The target was Immunity protein 8 from Bacteroidota.

Target sequence: MEDFELWLEFENVDYSGSDVENEFCNIQVDLPDGRHYGINVWTYKFLNSAILQDEKSGNNLNGLYLPSPDLFVRELTRDCIEKVIADILRHGDIENVLNPSVIL

Starting nanobody, numbered sequentially: EVQLVESGGRLVRTGGSLRLSCAASGFISSIGLVGWFRQAPGKEREVVAAIRIVTGRAWHADSVKGRFTISRDNAKNTVYLQMNSLKPEDTAVYYCAAQSLLHPSKEFFIYWGQGTQVTVSS

Predicted structure:
Amino acid sequence: MEDFELWLEFENVDYSGSDVENEFCNIQVDLPDGRHYGINVWTYKFLNSAILQDEKSGNNLNGLYLPSPDLFVRELTRDCIEKVIADILRHGDIENVLNPSVIL
Amino acid sequence: EVQLVESGGRLVRTGGSLRLSCAASGFISSIGLVGWFRQAPGKEREVVAAIRIVTGRAWHADSVKGRFTISRDNAKNTVYLQMNSLKPEDTAVYYCAAQSLLHPSKEFFIYWGQGTQVTVSS
């Protein structure tokens, strides 16, 4: 039984065109037992864009590395994020499936 | 740690132009979105433009669209706001603010500069 509340950053701001496949966002997940998580999410295409930008700008040793988010997804939509979080919870606690730093 | 410092605010005449700069320092690879906000006396702070650092995709509020242009120079870690056709109602303190690529927060912009004053005279 995966009952959770989901706050999605992109539903709370009006700052862009809607390229849901090439974007990043922050999300928050609240479980019924009071556990609270903050999760930084990138799309797969956004990762590629970030690598290319670092190569151009010289940042992160000309793109030799970059710090990673907590979670990668295909697209930033409520439907996708809800399915992903539900699936993660079927496999275990969020901090056991993702990096423990997501606990808030 | 990210520090943001605005510069370029001054007095200009109606119809004039001005360019603001926002220089970022510290852990700048964590910056995902930079926005320009303004706050006129007695009014709430409002976002006027924003730019995604990685993709360069820009957004402008309807009140400034066609007059203000946000841009970035990632080699200099600086974001600009080009302000043209200035009106007295553009008078405000202008702030730059940044969102983290790596730190989740319900507060969308978590790094803020101290502001730069723009005054547009008749």
């Amino acid at each position: 039984m995966e009952d959770f509340e989901l706050w999605l950053e992109f539903e709370n701001v009006d700052y862009s065109g809607s390229d849901v496949e090439n974007e990043f966002c922050n999300i928050q997940v609240d479980l019924p037992d009071g556990r609270h998580y903050g999760i930084n999410v990138w799309t797969y295409k956004f990762l590629n864009s970030a690598i290319l930008q670092d190569e151009k700008s010289g940042n992160n040793l000309n793109g030799l590395y970059l710090p990673s988010p907590d979670l990668f997804v295909r697209e930033l939509t409520r439907d996708c994020i809800e399915k992903v979080i539900a699936d993660i919870l079927r496999h275990g606690d969020i901090e056991n499936v993702l990096n423990p730093s997501v606990i808030l | 740690e990210v520090q943001l410092v605005e510069s370029g605010g001054r007095l200009v005449r109606t119809g004039g132009s001005l360019r603001l700069s926002c220089a970022a320092s510290g852990f700048i690879s964590s910056i995902g979105l930079v926005g320009w906000f303004r706050q006129a006396p007695g009014k709430e702070r409002e976002v006027v433009a924003a730019i995604r650092i990685v993709t360069g995709r820009a957004w402008h509020a309807d009140s400034v669209k066609g007059r203000f242009t946000i841009s970035r120079d990632n080699a200099k870690n600086t974001v600009y706001l080009q302000m043209n056709s200035l009106k007295p109602e553009d008078t405000a303190v202008y702030y730059c603010a940044a969102q983290s690529l790596l730190h989740p927060s319900k507060e969308f912009f978590i790094y803020w500069g101290q502001g730069t004053q723009v005054t547009v005279s008749s």

All structures and binding outcomes here were computed predictions, with no experiment behind them.

Predicted binding to the target after the nanobody edits G32->Y and W59->I was greatly reduced. In the parent, G32 in CDR1 had only grazed the target's F24, while W59 in CDR2 had rested on target Y15. The mutant could not be placed reliably, so crowding at 32 and the loss of a ring at 59 were both possible causes.

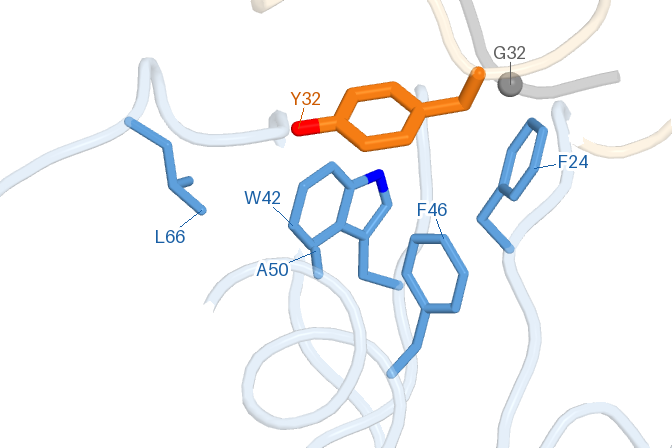
G32->Y near target F24, W42 and F46, with the old side chain gray, the new one orange and target residues blue. In every panel, a dashed line is a polar contact in that particular model; the text goes by what most predictions agree on, which may be fewer bonds.

It seemed that W59->Y with L101->Y left predicted affinity about where it was, so the parent stayed. Y59 still met the target's Y15. In CDR3, Y101 covered target F24, W42 and F46 as leucine had, though without the backbone hydrogen bonds to target N40 and W42. That aromatic patch apparently accepted either bulky side chain.

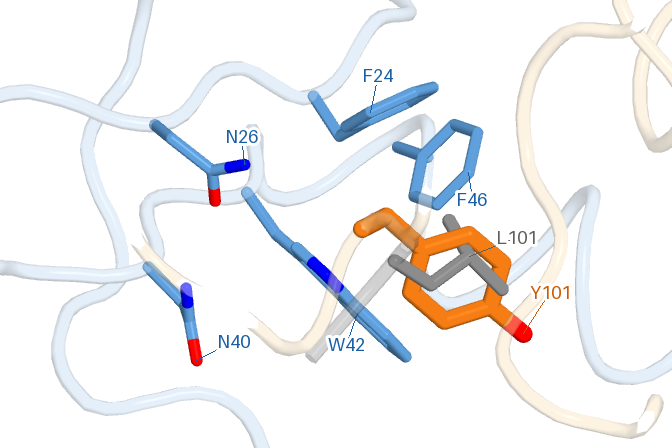
L101->Y with target F24, N40, W42 and F46.

Relative to the parent, R52->D was predicted to bind far worse. R52 in CDR2 had made a salt bridge to the target's E23 and a hydrogen bond to the backbone of target Y15. No dependable pose emerged for the mutant, plausibly because aspartate put a negative charge beside a negative partner.

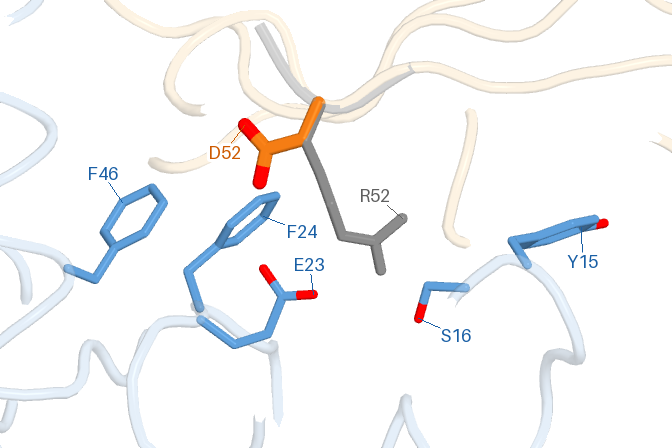
R52->D, overlaid on the parent's pose, with target Y15 and E23.

What L102->I and S105->T produced was essentially unaltered binding in the prediction, and neither was kept. Both CDR3 edits were conservative: isoleucine leaned on the target's P67 as leucine had, and threonine, like serine, only skimmed target W7, E9, N26 and Q28.

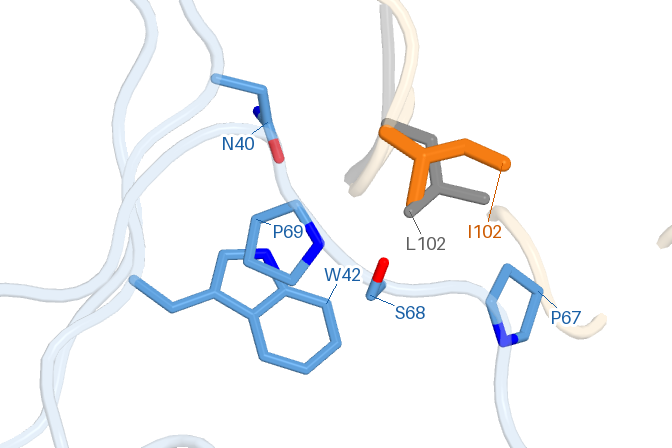
L102->I with target W42, P67 and P69.

The short version for L101->D with F108->R was far worse predicted binding. L101 had covered the target's aromatic patch, and F108 in CDR3 had lain against target E9, V13 and Y15. The mutant had no trustworthy pose. Burying a charge among aromatic rings is costly, which made D101 a reasonable suspect, although R108 could have contributed.

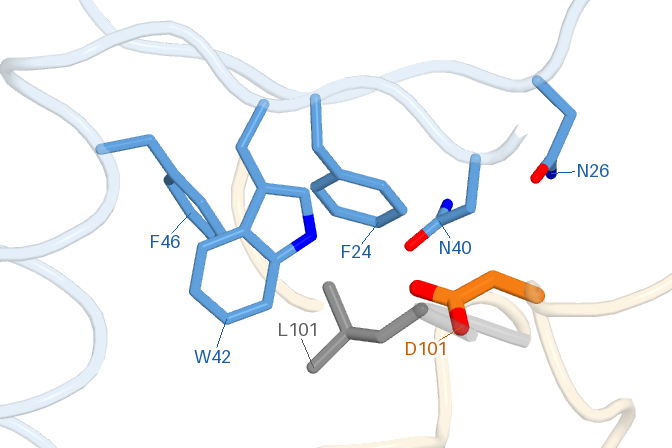
L101->D with target F24, W42 and F46.

Modelled binding after G32->F and L102->Q was reduced, and the mutant's placement was uncertain. A large ring replaced the glycine near the target's F24, while a polar amide replaced the leucine on target P67. Either crowding or poorer hydrophobic contact might have been responsible.

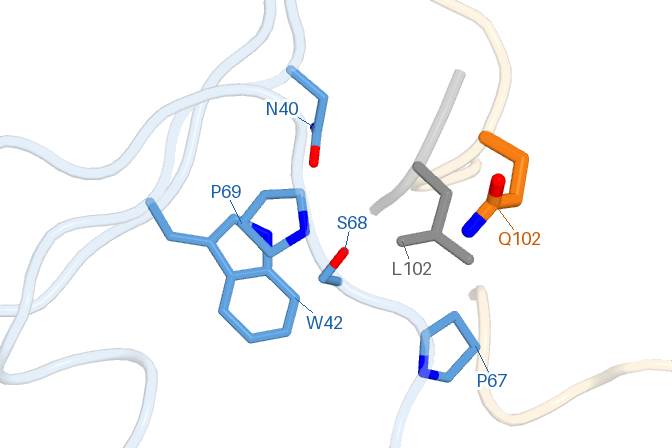
L102->Q with target N40, W42 and P67.

P104->K appeared to leave predicted affinity higher, and this mutant became the parent. The CDR3 proline had sat against the target's G38 and I39. Lysine lay along target G38 and N40, formed a salt bridge with target D70 and hydrogen-bonded through its backbone to target Q28. Elsewhere, binder L102 gained contact with target W42 and P69, and binder S29 with target N59, though binder R57 and H103 lost hydrogen bonds. Lysine offers a positive charge and a backbone NH that proline lacks, and either may have helped.

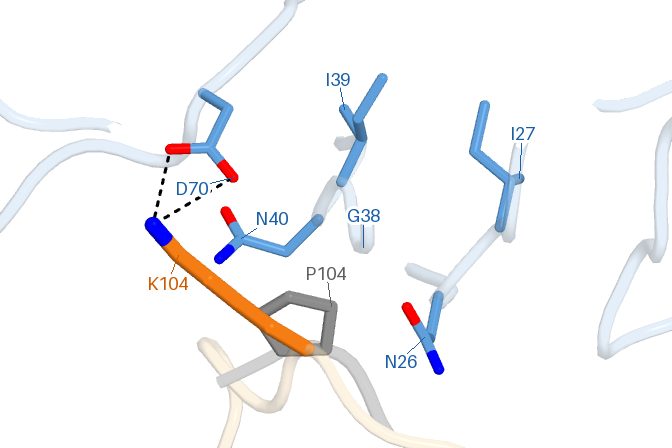
P104->K with target G38, N40 and D70.

Against this new parent, W59->L with K104->H was predicted to bind worse. W59 had contacted the target's D14 and Y15 and hydrogen-bonded to the D14 backbone. Leucine met target S16 instead, and binder V47 and A50 also lost touch with target Y15. H104 kept the backbone bond to target Q28, but offered target D70 a hydrogen bond in place of a salt bridge. Either site could have accounted for the decline.

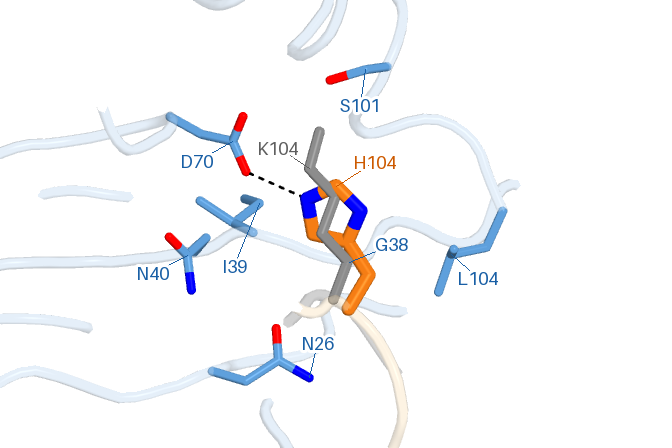
K104->H with target G38, I39 and D70.

What R52->M produced was much the same computed binding, and it was not carried forward. Methionine gave up the salt bridge to the target's E23 and settled against target F24 and F46, while binder L101 and L102 lost some contacts. The salt bridge thus looked replaceable, perhaps by hydrophobic contact, suggesting that the earlier aspartate had done more than simply remove it.

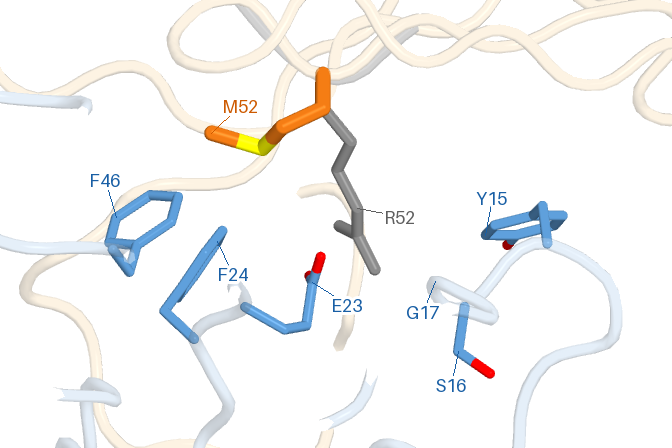
R52->M with target E23, F24 and F46.

In short, L33->R with R52->N gave better predicted binding, and both edits entered the parent. L33 in CDR1 had touched the target's Y15. Arginine kept that contact, reached target F24 and took over the salt bridge to target E23, which the shorter N52 now met with a hydrogen bond. Binder R57 also regained its bond to the backbone of target N22. The positive charge may have been better placed at 33, but neither edit was tested alone.

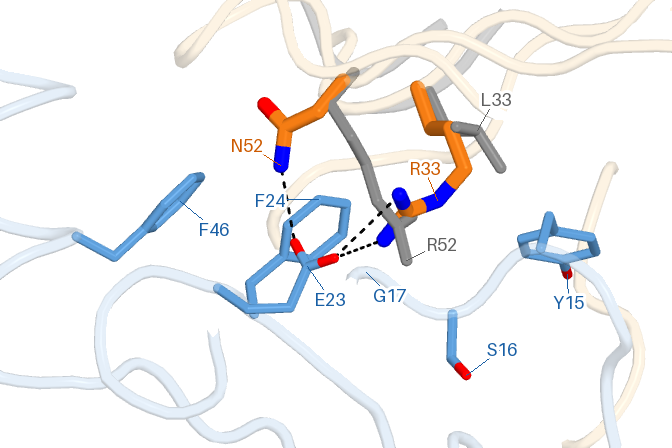
R52->N and L33->R with target Y15, E23 and F24.

Predicted binding after F108->P and F109->Y was roughly unchanged, and the parent was retained. F108 had pressed against the target's W7, E9 and V13, whereas proline scarcely reached target E9 and Y15. Y109 preserved the ring contact with target Y15. The ring at 108 seemed dispensable, as did binder R57's bond to target N22, which disappeared again.

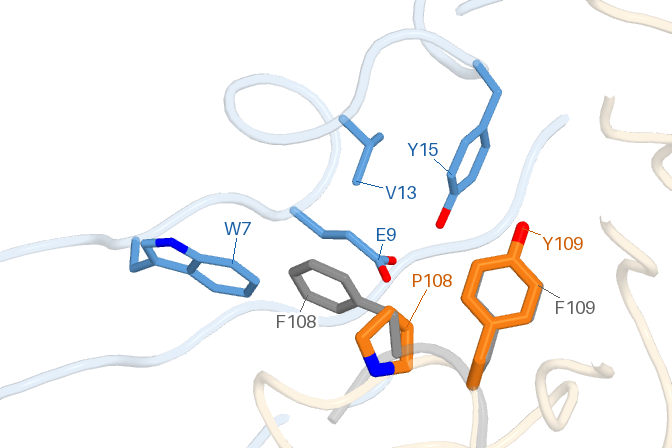
F108->P and F109->Y with target W7, E9, V13 and Y15.

It seemed that G32->M with K106->V left modelled affinity lower. Unlike glycine, M32 spread over the target's F24, W42 and F46, and binder L101 shifted from target F24 and F46 toward target P67, S68 and P69. In CDR3, the short valine largely gave up lysine's contact with target W7 and Q28. Competition for the aromatic patch was one plausible cost, and the shorter reach at 106 another.

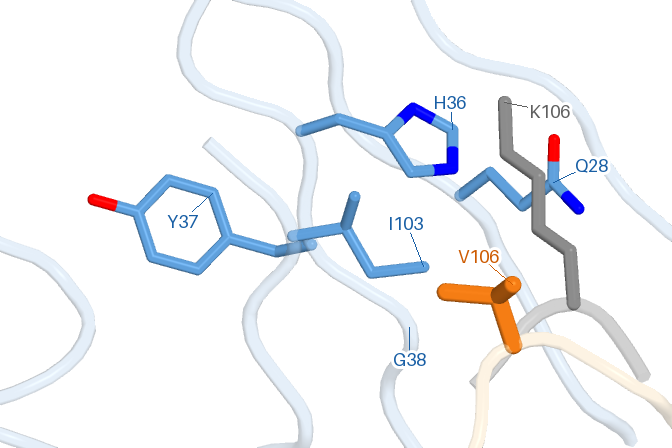
K106->V near target Q28 and H36, with the parent overlaid on the mutant's pose.

Compared with the parent, G32->R with R57->I was expected to bind worse. R32 occupied the aromatic patch and formed a salt bridge with the target's D54, but binder L101 lost its contact with target F24 and its backbone bond to target W42. In CDR2, isoleucine could replace neither R57's salt bridge to target D19 nor its hydrogen bond to target N22. The new contacts apparently did not repay these losses.

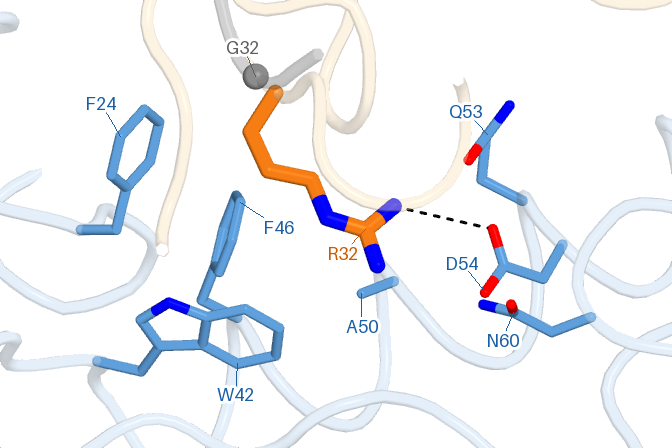
G32->R with target F24, W42, F46 and D54.

What L101->P and K104->P produced was weaker predicted binding. P101 held on to the target's F24 and W42 but no longer reached its F46. P104 returned to target G38 and I39, without the salt bridge to target D70 or the backbone bond to target Q28. Binder L102 and H103, between the prolines, also lost contacts. This agreed with the earlier preference for lysine at 104, though P101 may have shared the blame.

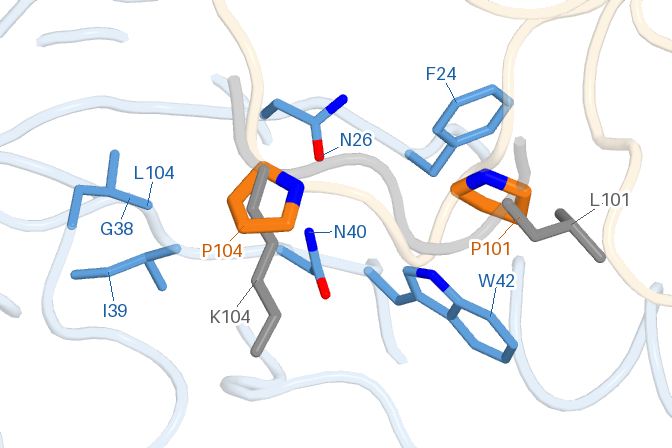
K104->P and L101->P with target F24, G38, I39 and W42.

The short version for Q99->D with F108->P was likely no change in computed binding, and neither was adopted. Q99 in CDR3 had hydrogen-bonded to the target's E9. Aspartate stayed against target F24 but set a like charge beside that glutamate, while proline again shed most of the contact at 108. The contacts did not explain why the charge clash cost so little.

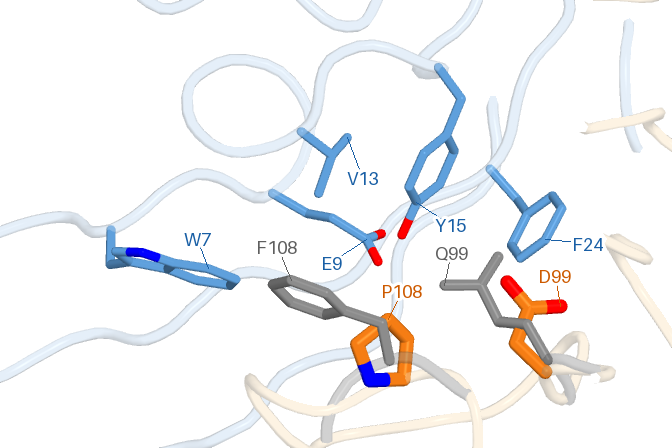
F108->P and Q99->D with target W7, E9 and F24.

Modelled binding after S100->L and F108->N was improved, making this mutant the parent. L100 in CDR3 only brushed the target's F24, as serine had. N108 left target W7, E9 and V13 and found no consistent partner, while binder H103 gained contact with target E9. These contacts hardly explained the gain. An effect on the loop's shape was possible, but could not be assigned to either edit.

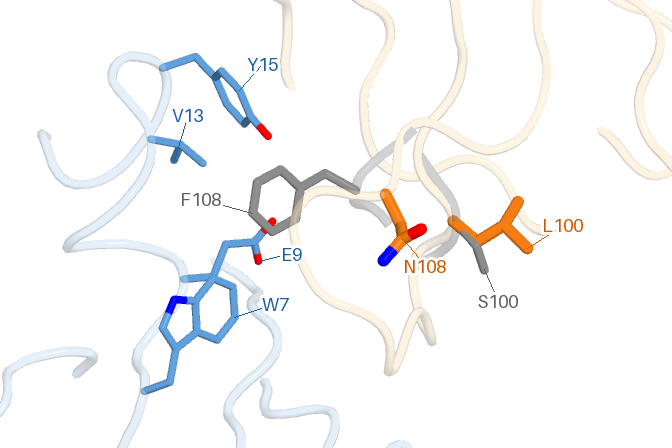
F108->N and S100->L with target W7, E9, V13 and Y15.

N52->R with W59->Y appeared to leave predicted affinity lower. Arginine exchanged asparagine's hydrogen bond to the target's E23 for a salt bridge and added bonds to target Y15 and S18. Y59 stayed on target D14 and Y15 but lost the bond to the D14 backbone, and binder Q99 and H103 lost contacts too. Since Y59 had been tolerated earlier, R52 may have been a poor companion for R33, which already engaged the same glutamate.

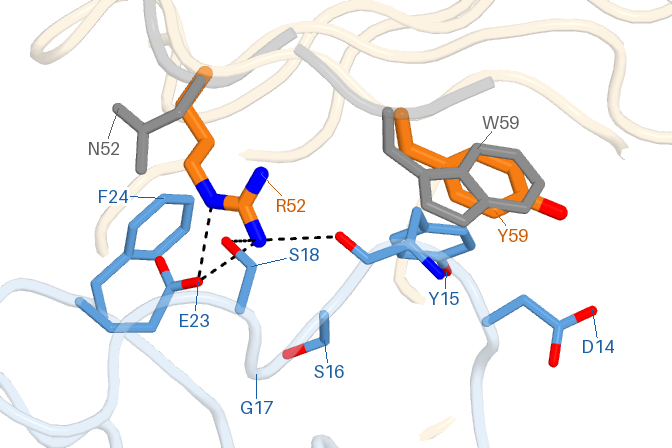
N52->R and W59->Y with target D14, Y15, S18 and E23.

Relative to the parent, I53->V with L100->M was predicted to bind about the same, and the parent stood. Before and after, binder residue 53 in CDR2 made only glancing contact with the target's Q53, as did binder residue 100 with target F24. Modest hydrophobic swaps at these margins apparently mattered little.

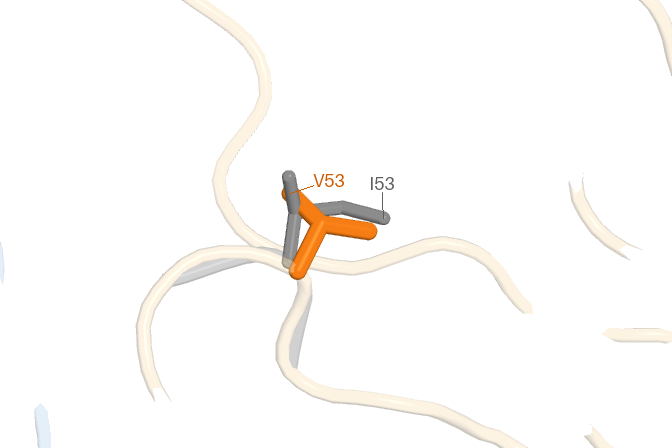
I53->V, with no target residue near enough to be drawn.

What W59->M and L101->G produced was far weaker predicted binding. Methionine retained contact with the target's Y15 but let go of its D14. Glycine kept the backbone bond to target W42, yet had no side chain to cover target F24, W42 and F46. Uncovering that patch was a likely cause, although the loss of tryptophan could have added to it.

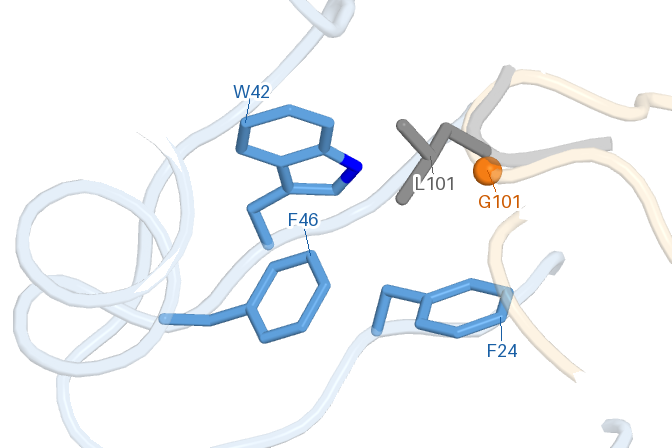
L101->G with target F24, W42 and F46.

The best design overall carried L33->R, R52->N, S100->L, P104->K and F108->N. It ranked far above the start in predicted binding and had a confidently modelled interface.

Its sequence was: EVQLVESGGRLVRTGGSLRLSCAASGFISSIGRVGWFRQAPGKEREVVAAINIVTGRAWHADSVKGRFTISRDNAKNTVYLQMNSLKPEDTAVYYCAAQLLLHKSKENFIYWGQGTQVTVSS

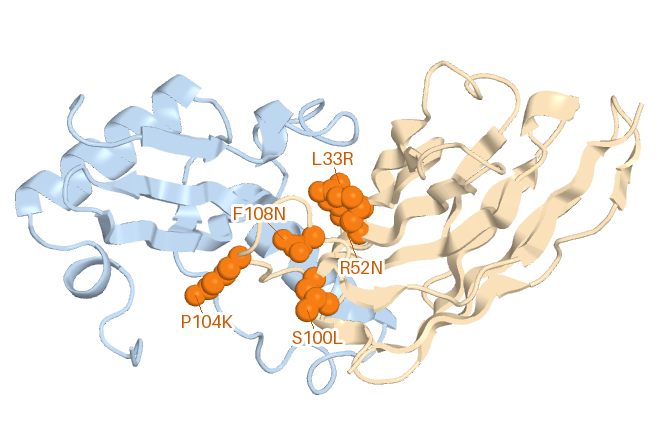
The whole final complex, with the target pale blue, the binder pale orange and side chains that differ from the start as orange spheres.

Taken together, the predictions favored a binder that covered the target's aromatic residues and met its acidic ones with positive charges. Binder position 101 suited a bulky, uncharged side chain, leucine or tyrosine, over target F24, W42 and F46, with leucine or isoleucine at 102 against target P67. Aromatic rings at binder 59 and 109 suited target Y15. Lysine at 104, facing target D70, was the only edit shown to help on its own. Around target E23 and D19, the favored binder arrangement was R33 with N52, alongside R57. Binder H103 and K106 extended the interface toward target E9, W7 and Q28, while 108 needed no ring and did best as asparagine paired with L100.

The predictions argued most directly against aspartate at binder position 52. With less certainty, because the edits came in pairs, they also disfavored large side chains in place of G32, leucine, isoleucine or methionine at 59, and aspartate, glycine or proline at 101. The same caution applied to restoring R52 beside R33, and to giving up the long, positively charged side chains at 57, 104 and 106.